Interviewer: The target is a putative haloacid dehalogenase-like hydrolase from Microthrixaceae: MSAEVPTSWFVEAPRNLDLVGLDADDTLWETEGGFQDIASRFEALMAPYLLADAVAGAHLDDVERRNLAVFGYGVKGFTLSMIETAIMLSDGAVGGDDIARILDWSREMLGNALEPYPGVTEALALLARTGLRRSIITKGDLFEQETKVAASGLSEWVDGVEILPEKDLAHYNAVLRRWGVDPARFVMIGNSVRSDILPVLELGGWAIWVPSVNQWIHEVAEPPLDHPRFAVAASLGSAVELIGR

The starting minibinder is: QKKLTEKELQKANIKLQIDTQKAVVKRRAEEVAASSSGSSSGAEKRRSLRIAKEILAWLQAQEAKM

Structure prediction before any mutation:
Amino acid sequence: MSAEVPTSWFVEAPRNLDLVGLDADDTLWETEGGFQDIASRFEALMAPYLLADAVAGAHLDDVERRNLAVFGYGVKGFTLSMIETAIMLSDGAVGGDDIARILDWSREMLGNALEPYPGVTEALALLARTGLRRSIITKGDLFEQETKVAASGLSEWVDGVEILPEKDLAHYNAVLRRWGVDPARFVMIGNSVRSDILPVLELGGWAIWVPSVNQWIHEVAEPPLDHPRFAVAASLGSAVELIGR
Amino acid sequence: QKKLTEKELQKANIKLQIDTQKAVVKRRAEEVAASSSGSSSGAEKRRSLRIAKEILAWLQAQEAKM
Repeated sequence: MSAEVPTSWFVEAPRNLDLVGLDADDTLWETEGGFQDIASRFEALMAPYLLADAVAGAHLDDVERRNLAVFGYGVKGFTLSMIETAIMLSDGAVGGDDIARILDWSREMLGNALEPYPGVTEALALLARTGLRRSIITKGDLFEQETKVAASGLSEWVDGVEILPEKDLAHYNAVLRRWGVDPARFVMIGNSVRSDILPVLELGGWAIWVPSVNQWIHEVAEPPLDHPRFAVAASLGSAVELIGR
Repeated sequence: QKKLTEKELQKANIKLQIDTQKAVVKRRAEEVAASSSGSSSGAEKRRSLRIAKEILAWLQAQEAKM
């Protein structure tokens, strides 16, 4: 019985690659598990204010979705959405102690030591030997992502870090213009089909999907298995091997 | 207590991914059944179906480890 992520090769072999983009959250280190943990604690905190079969998490998802355009991605925006949801669900009765708990959870997540997944540093070292330029390309809050990259110890293995408010065609195109790279010579490695794969393929680049068991519900999308510039790898290390062919 | 709740959320997330992937496998199987045997388009559809099934098997194996 197969228990491993399949490896699928590009239908067309990439030629003359110049830049490798590397997703960060849930590709180089874990992030979504922390959000899920806080969401669980939020559900428990809100339970006294809820009617019998109401679910605080569903309301939080709705509030977050609305607030992305205003607060952006990241732990700080998530925190503001939790506070807004708590006020809404409690009809204003939520107390200062509850708000302080929400703040403490977020502070803990932002302050935790960050460890890359096992094998990541080794994979980046192998990638460095190819001579290809390497950039972390991550979506999120500038300060939060700078702090995570610094804490990871991975800065020495890349030639740059791009922190974007959104991963769409326009933002990827702007990254490639800054690096002076033709899309056909760019490959993105990441866990999110919606953010790391589809926009890059649309731009004309190459994409390697490294699946994660934890995905934020808004990032789930069907992998584009038929696309000639798309590949699947079990790990960052396996993805690097696809490039080195 | 916290560990049990976290496990429940992880299981719900993986079940959502499994259900989504099952739908992908079903759609791709229908595309293969409708395609001409021996064509290059049919061969690519069969390859994509195989990969989709392997992704589903991997997700199910991850769920079983939880």

Designer: Every structure and binding outcome here is computed by a model, not measured.

Interviewer: The first trial is Q10N, in the binder's first helix. Is predicted binding diminished?

Designer: Yes, diminished. Neither version has a reliable pose, so I can't assign contacts or explain the cost of the shorter amide. The starting design remains the parent, the best so far.

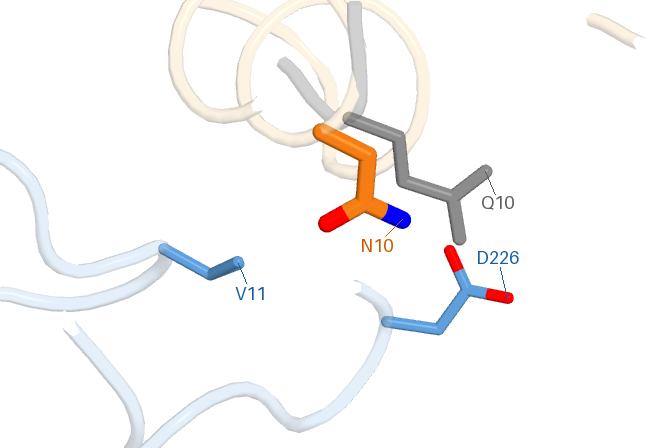
Q10N near target Val11 and Asp226, with the old binder overlaid on the new pose; the old side chain is gray, the new one orange and target residues blue. The close-ups each come from a single predicted structure, whose polar contacts are dashed; the text goes by what most predictions agree on, which may be fewer bonds.

Interviewer: Would L9V, next door, make the binder better?

Designer: Probably not; it looks worse. The pose is uncertain before and after. Valine suits helices less well than leucine, which may contribute.

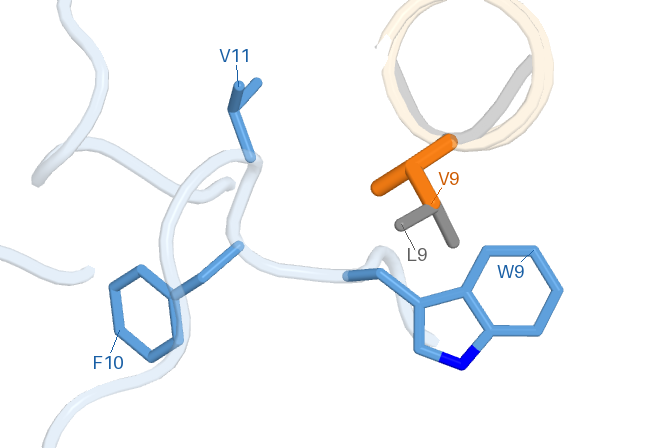
L9V with target Trp9, Phe10 and Val11, the old binder overlaid on the new pose.

Interviewer: Before I order R27P with R28V, further along that helix, do they hurt binding?

Designer: Yes, predicted binding suffers, again without a trustworthy pose on either side. Proline may disrupt the helix, but I can't separate the two replacements.

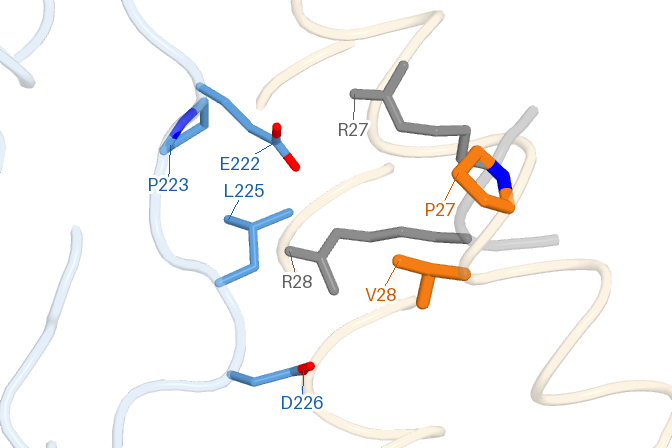
R27P and R28V with target Glu222, Pro223, Leu225 and Asp226.

Interviewer: Next come K2R and L4R, in the binder's opening loop, where the parent's contacts are unknown. Is modelled binding diminished?

Designer: No, it is enhanced, and this becomes the parent. Binder Arg2 lies against target Arg41 despite their like charges, while Arg4 makes no consistent contact. That doesn't explain the gain, and neither replacement can take the credit alone.

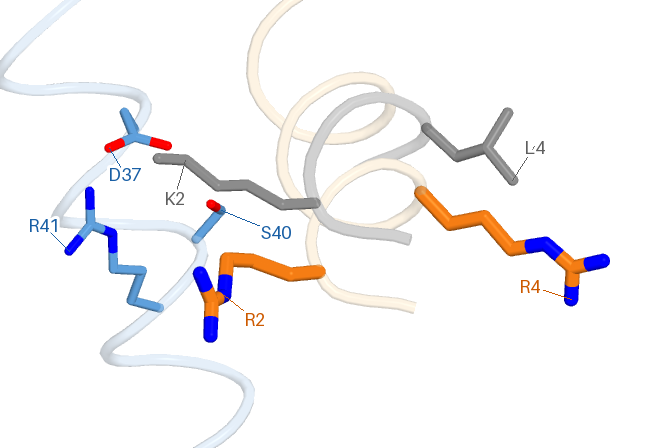
K2R and L4R with target Asp37, Ser40 and Arg41.

Interviewer: Binder Glu6, in the first helix, rests against target Asp37 and Ser40. Would E6K make the binder better?

Designer: Probably, yes; it looks far better and is carried forward. Lys6 lies along target Gly33, Gln36 and Asp37, with a backbone hydrogen bond to Ser40. Binder Lys3 gains target Glu43 and Ala44, and Arg4 gains a backbone hydrogen bond to Ser40, though Thr5 leaves Glu43. Removing the repulsion between Glu6 and Asp37 probably lets this end settle onto the acidic target helix.

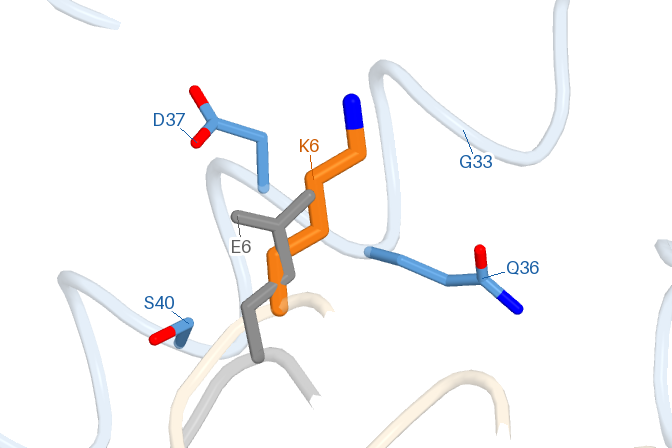
E6K with target Gly33, Gln36, Asp37 and Ser40.

Interviewer: Binder Thr20, midway along the first helix, just grazes target Val220. Before I order T20I, does it hurt?

Designer: Yes, predicted binding suffers badly, so Thr20 stays. Isoleucine does press against Val220, which would seem a good hydrophobic match. The contacts don't account for the loss.

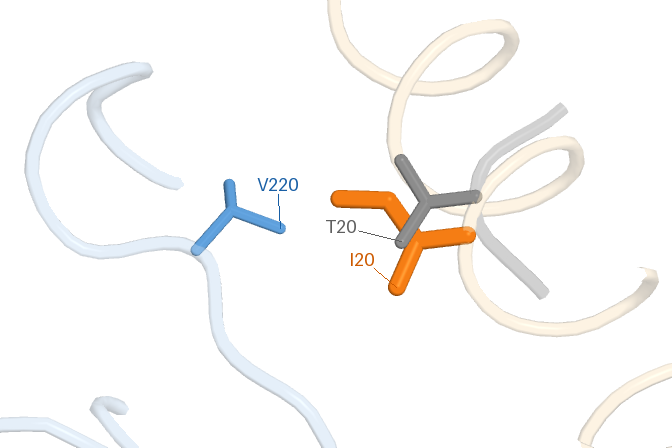
T20I with target Val220.

Interviewer: In the binder's second helix, Gln62 touches target Val213. Is predicted binding diminished in the Q62E variant?

Designer: No, it is enhanced, giving a new parent. Glu62 touches the same valine and has no evident charged partner, so the reason is unclear.

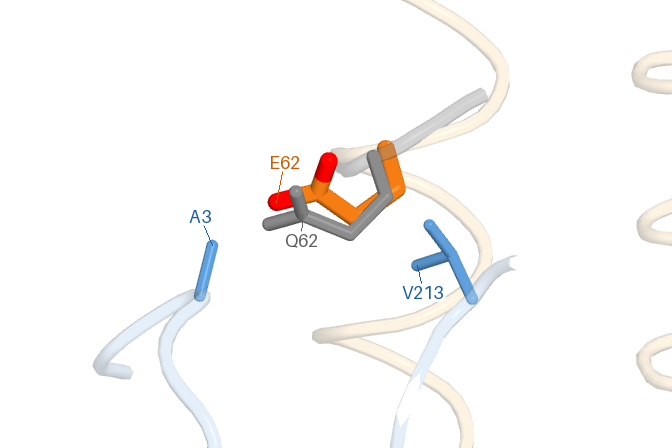
Q62E with target Ala3 and Val213.

Interviewer: Binder Leu9 now sits against target Gln36, Ala39 and Ser40. Would L9G make the binder better?

Designer: Probably not; it looks worse. Glycine only brushes Gln36 and Ser40. Binder Gln1, Arg2 and Lys3 also lose their contacts with target Ala47, Val55 and Glu43, respectively. Leucine's bulk probably helps hold the neighbouring loop in place.

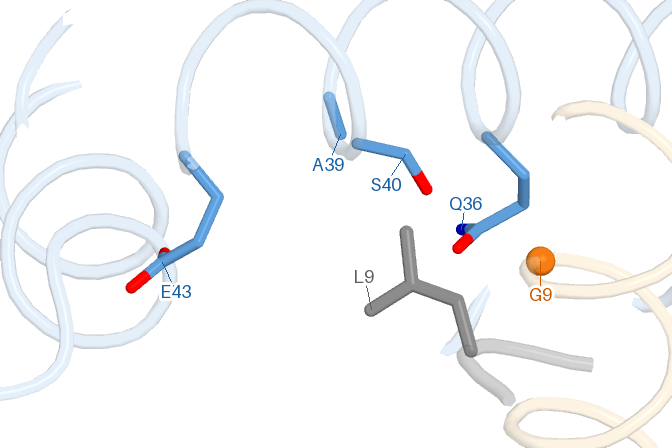
L9G with target Gln36, Ala39, Ser40 and Glu43.

Interviewer: Back to binder Glu62, on target Val213. Before I order E62A, does it hurt?

Designer: No, the prediction is essentially neutral, and the parent keeps Glu62. Alanine still touches Val213. Binder Arg47 gains a hydrogen bond to the backbone of target Leu225, and Trp58 reaches target Ser212, without net benefit. Since alanine serves about as well, glutamate's charge is unlikely to explain its advantage over glutamine.

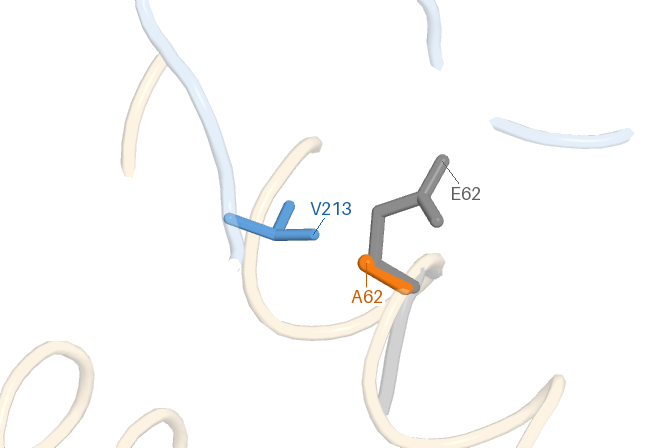
E62A with target Val213.

Interviewer: Binder Arg4 now forms a salt bridge with target Glu43, plus backbone hydrogen bonds to Ser40 and Glu43. Is modelled binding diminished with R4L?

Designer: Yes, diminished. Leucine keeps the bond to Ser40 and still touches Glu43, but the salt bridge and the backbone bond to Glu43 go. Binder Lys3 also leaves target Ala44. This reversal isolates Arg4's value in the current parent, probably as a partner for that glutamate.

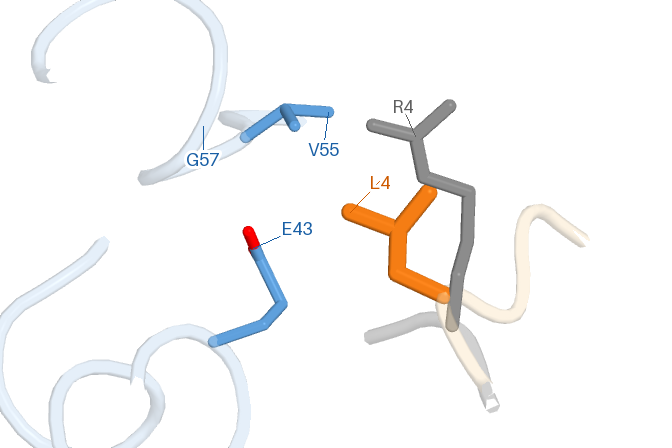
R4L with target Glu43, Val55 and Gly57.

Interviewer: Would L9N, at the binder leucine covering target Gln36, Ala39 and Ser40, make it better?

Designer: Probably not; it looks far worse. Asn9 hydrogen-bonds to the backbone of Gln36 but gives up Ala39 and Ser40. Binder Lys6 gains a salt bridge with target Glu30, and Asn13 meets target Asn214 and Gln215, yet Gln1, Arg2 and Arg4 all lose contacts. Valine, glycine and asparagine each fall short, suggesting this position needs leucine's nonpolar reach and liking for helices.

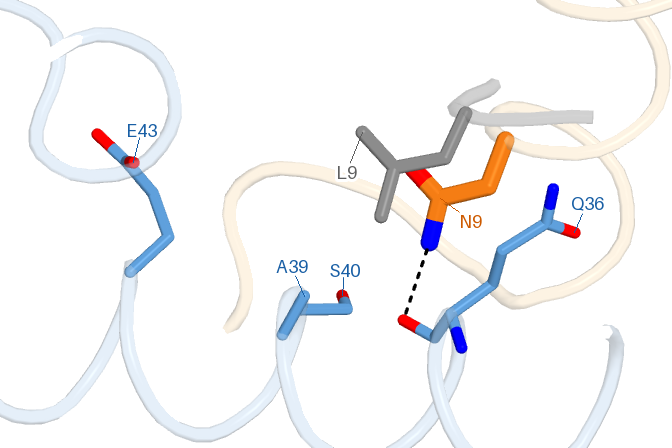
L9N with target Gln36, Ala39, Ser40 and Glu43.

Interviewer: Binder Gln10 hydrogen-bonds to target Gln36. Before I order Q10E, does it hurt?

Designer: Yes, predicted binding suffers severely, and the pose becomes unreliable. Glutamate can't donate a side-chain hydrogen bond, and it may be repelled by target Asp37 nearby. Together with the earlier, less informative Q10N result, this suggests that both glutamine's length and its neutral amide matter.

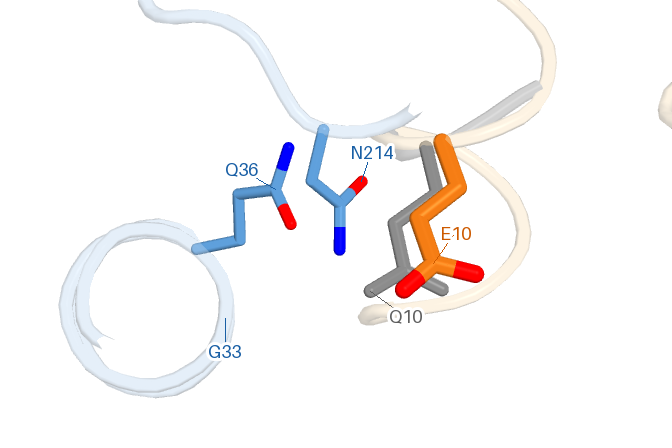
Q10E with target Gly33, Gln36 and Asn214, the variant overlaid on the earlier design's pose.

Interviewer: R4I replaces the binder arginine paired with target Glu43. Is predicted binding diminished?

Designer: Yes, greatly. Ile4 keeps the backbone bond to Ser40 and touches target Glu43 and Val55, but loses the salt bridge and backbone bond to Glu43. Binder Arg2 leaves Val55, and Lys3 leaves Glu43 and Ala44. As with leucine, hydrophobic contact seems a poor substitute for the charge pair, and isoleucine's branching near the backbone may disturb the loop further.

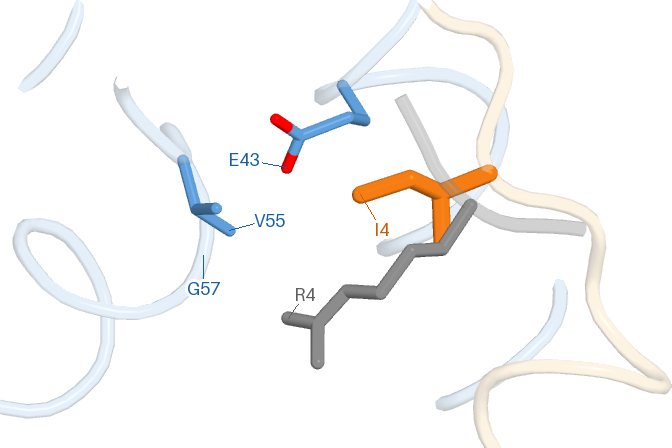
R4I with target Glu43, Val55 and Gly57.

Interviewer: Binder Thr5, just before the first helix, has only glancing contact with target Ser40. Would T5L make the binder better?

Designer: Probably not; it looks far worse. Leucine merely skims Ser40 and Ala44. Binder Arg2 moves from target Val55 to the like-charged Arg41, while Gln1 and Lys3 lose Ala47 and Glu43. Threonine often caps the start of a helix, so its role may be to shape the binder.

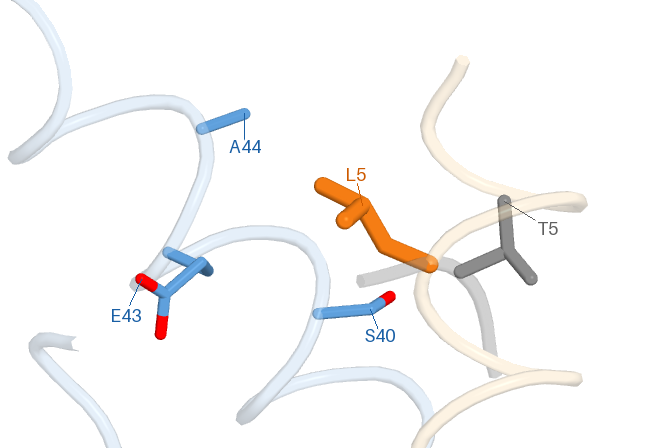
T5L with target Ser40, Glu43 and Ala44.

Interviewer: Binder Arg28, in the first helix, forms salt bridges with target Glu222 and Asp226 and touches Leu225. Before I order R28H, does it hurt?

Designer: No, it is actually predicted to help, and it is kept. His28 stays on Leu225 without the salt bridges. Binder Thr20 settles against target Val220, and Ser48 hydrogen-bonds to the backbone of Leu225, although Glu31 comes near the like-charged Asp226. Perhaps the compact ring lets both helices seat better. Valine was tried here only alongside Pro27, so it offers no clean comparison.

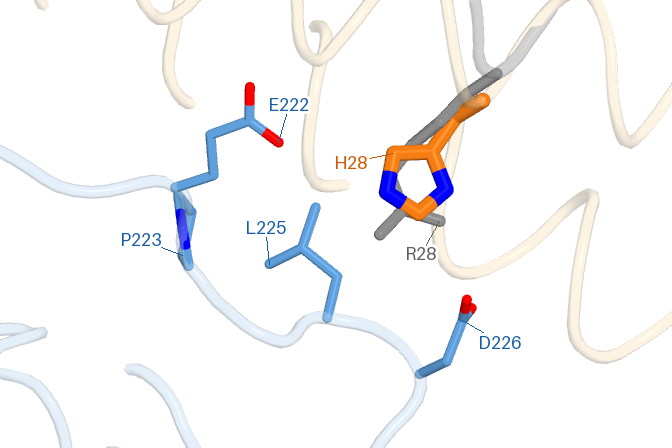
R28H with target Glu222, Pro223, Leu225 and Asp226.

Interviewer: Which design is best overall?

Designer: The one combining K2R, L4R, E6K, Q62E and R28H. It is predicted to bind far better than the start, with a confidently modelled interface.

Its sequence is: QRKRTKKELQKANIKLQIDTQKAVVKRHAEEVAASSSGSSSGAEKRRSLRIAKEILAWLQAEEAKM

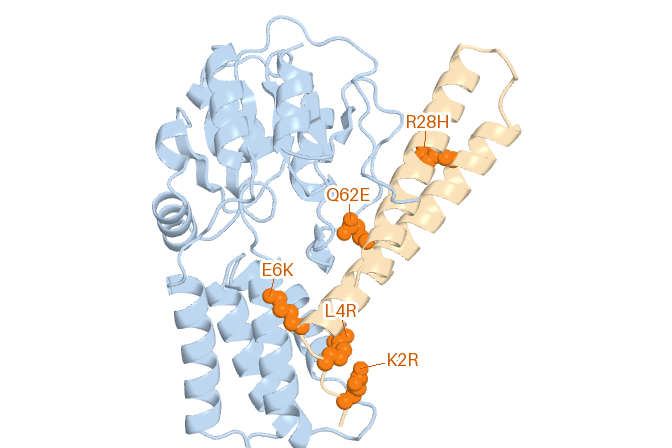
The final complex, with the target pale blue, the binder pale orange and side chains that differ from the start as orange spheres.

Interviewer: What does this target want from a binder?

Designer: Along the target helix from Gly33 to Ala44, the predictions favor positive and neutral side chains: binder Arg4 paired with Glu43, Lys6 beside Asp37, Leu9 covering Ala39, and Gln10 bonded to Gln36. They also favor keeping Thr5 just ahead of the binder's first helix.

On the target stretch from Val213 to Asp226, they favor binder Thr20 over isoleucine and His28 over arginine, while position 62 accepts glutamate or alanine. The model also places binder Ile14 on target Val213, Leu16 on Ile217, and Arg27 in a salt bridge with Glu222. From the second helix, binder Ile51, Ile55 and Trp58 cover a patch including target Pro6, Trp209, Pro211 and Leu225. None of those binder residues is tested individually.

The predictions argue against glutamate at binder positions 6 and 10, leucine or isoleucine at 4, leucine at 5, and smaller or polar residues at 9. They also warn against judging by a single contact: a new hydrophobic contact can accompany a large loss, and giving up salt bridges can accompany a gain.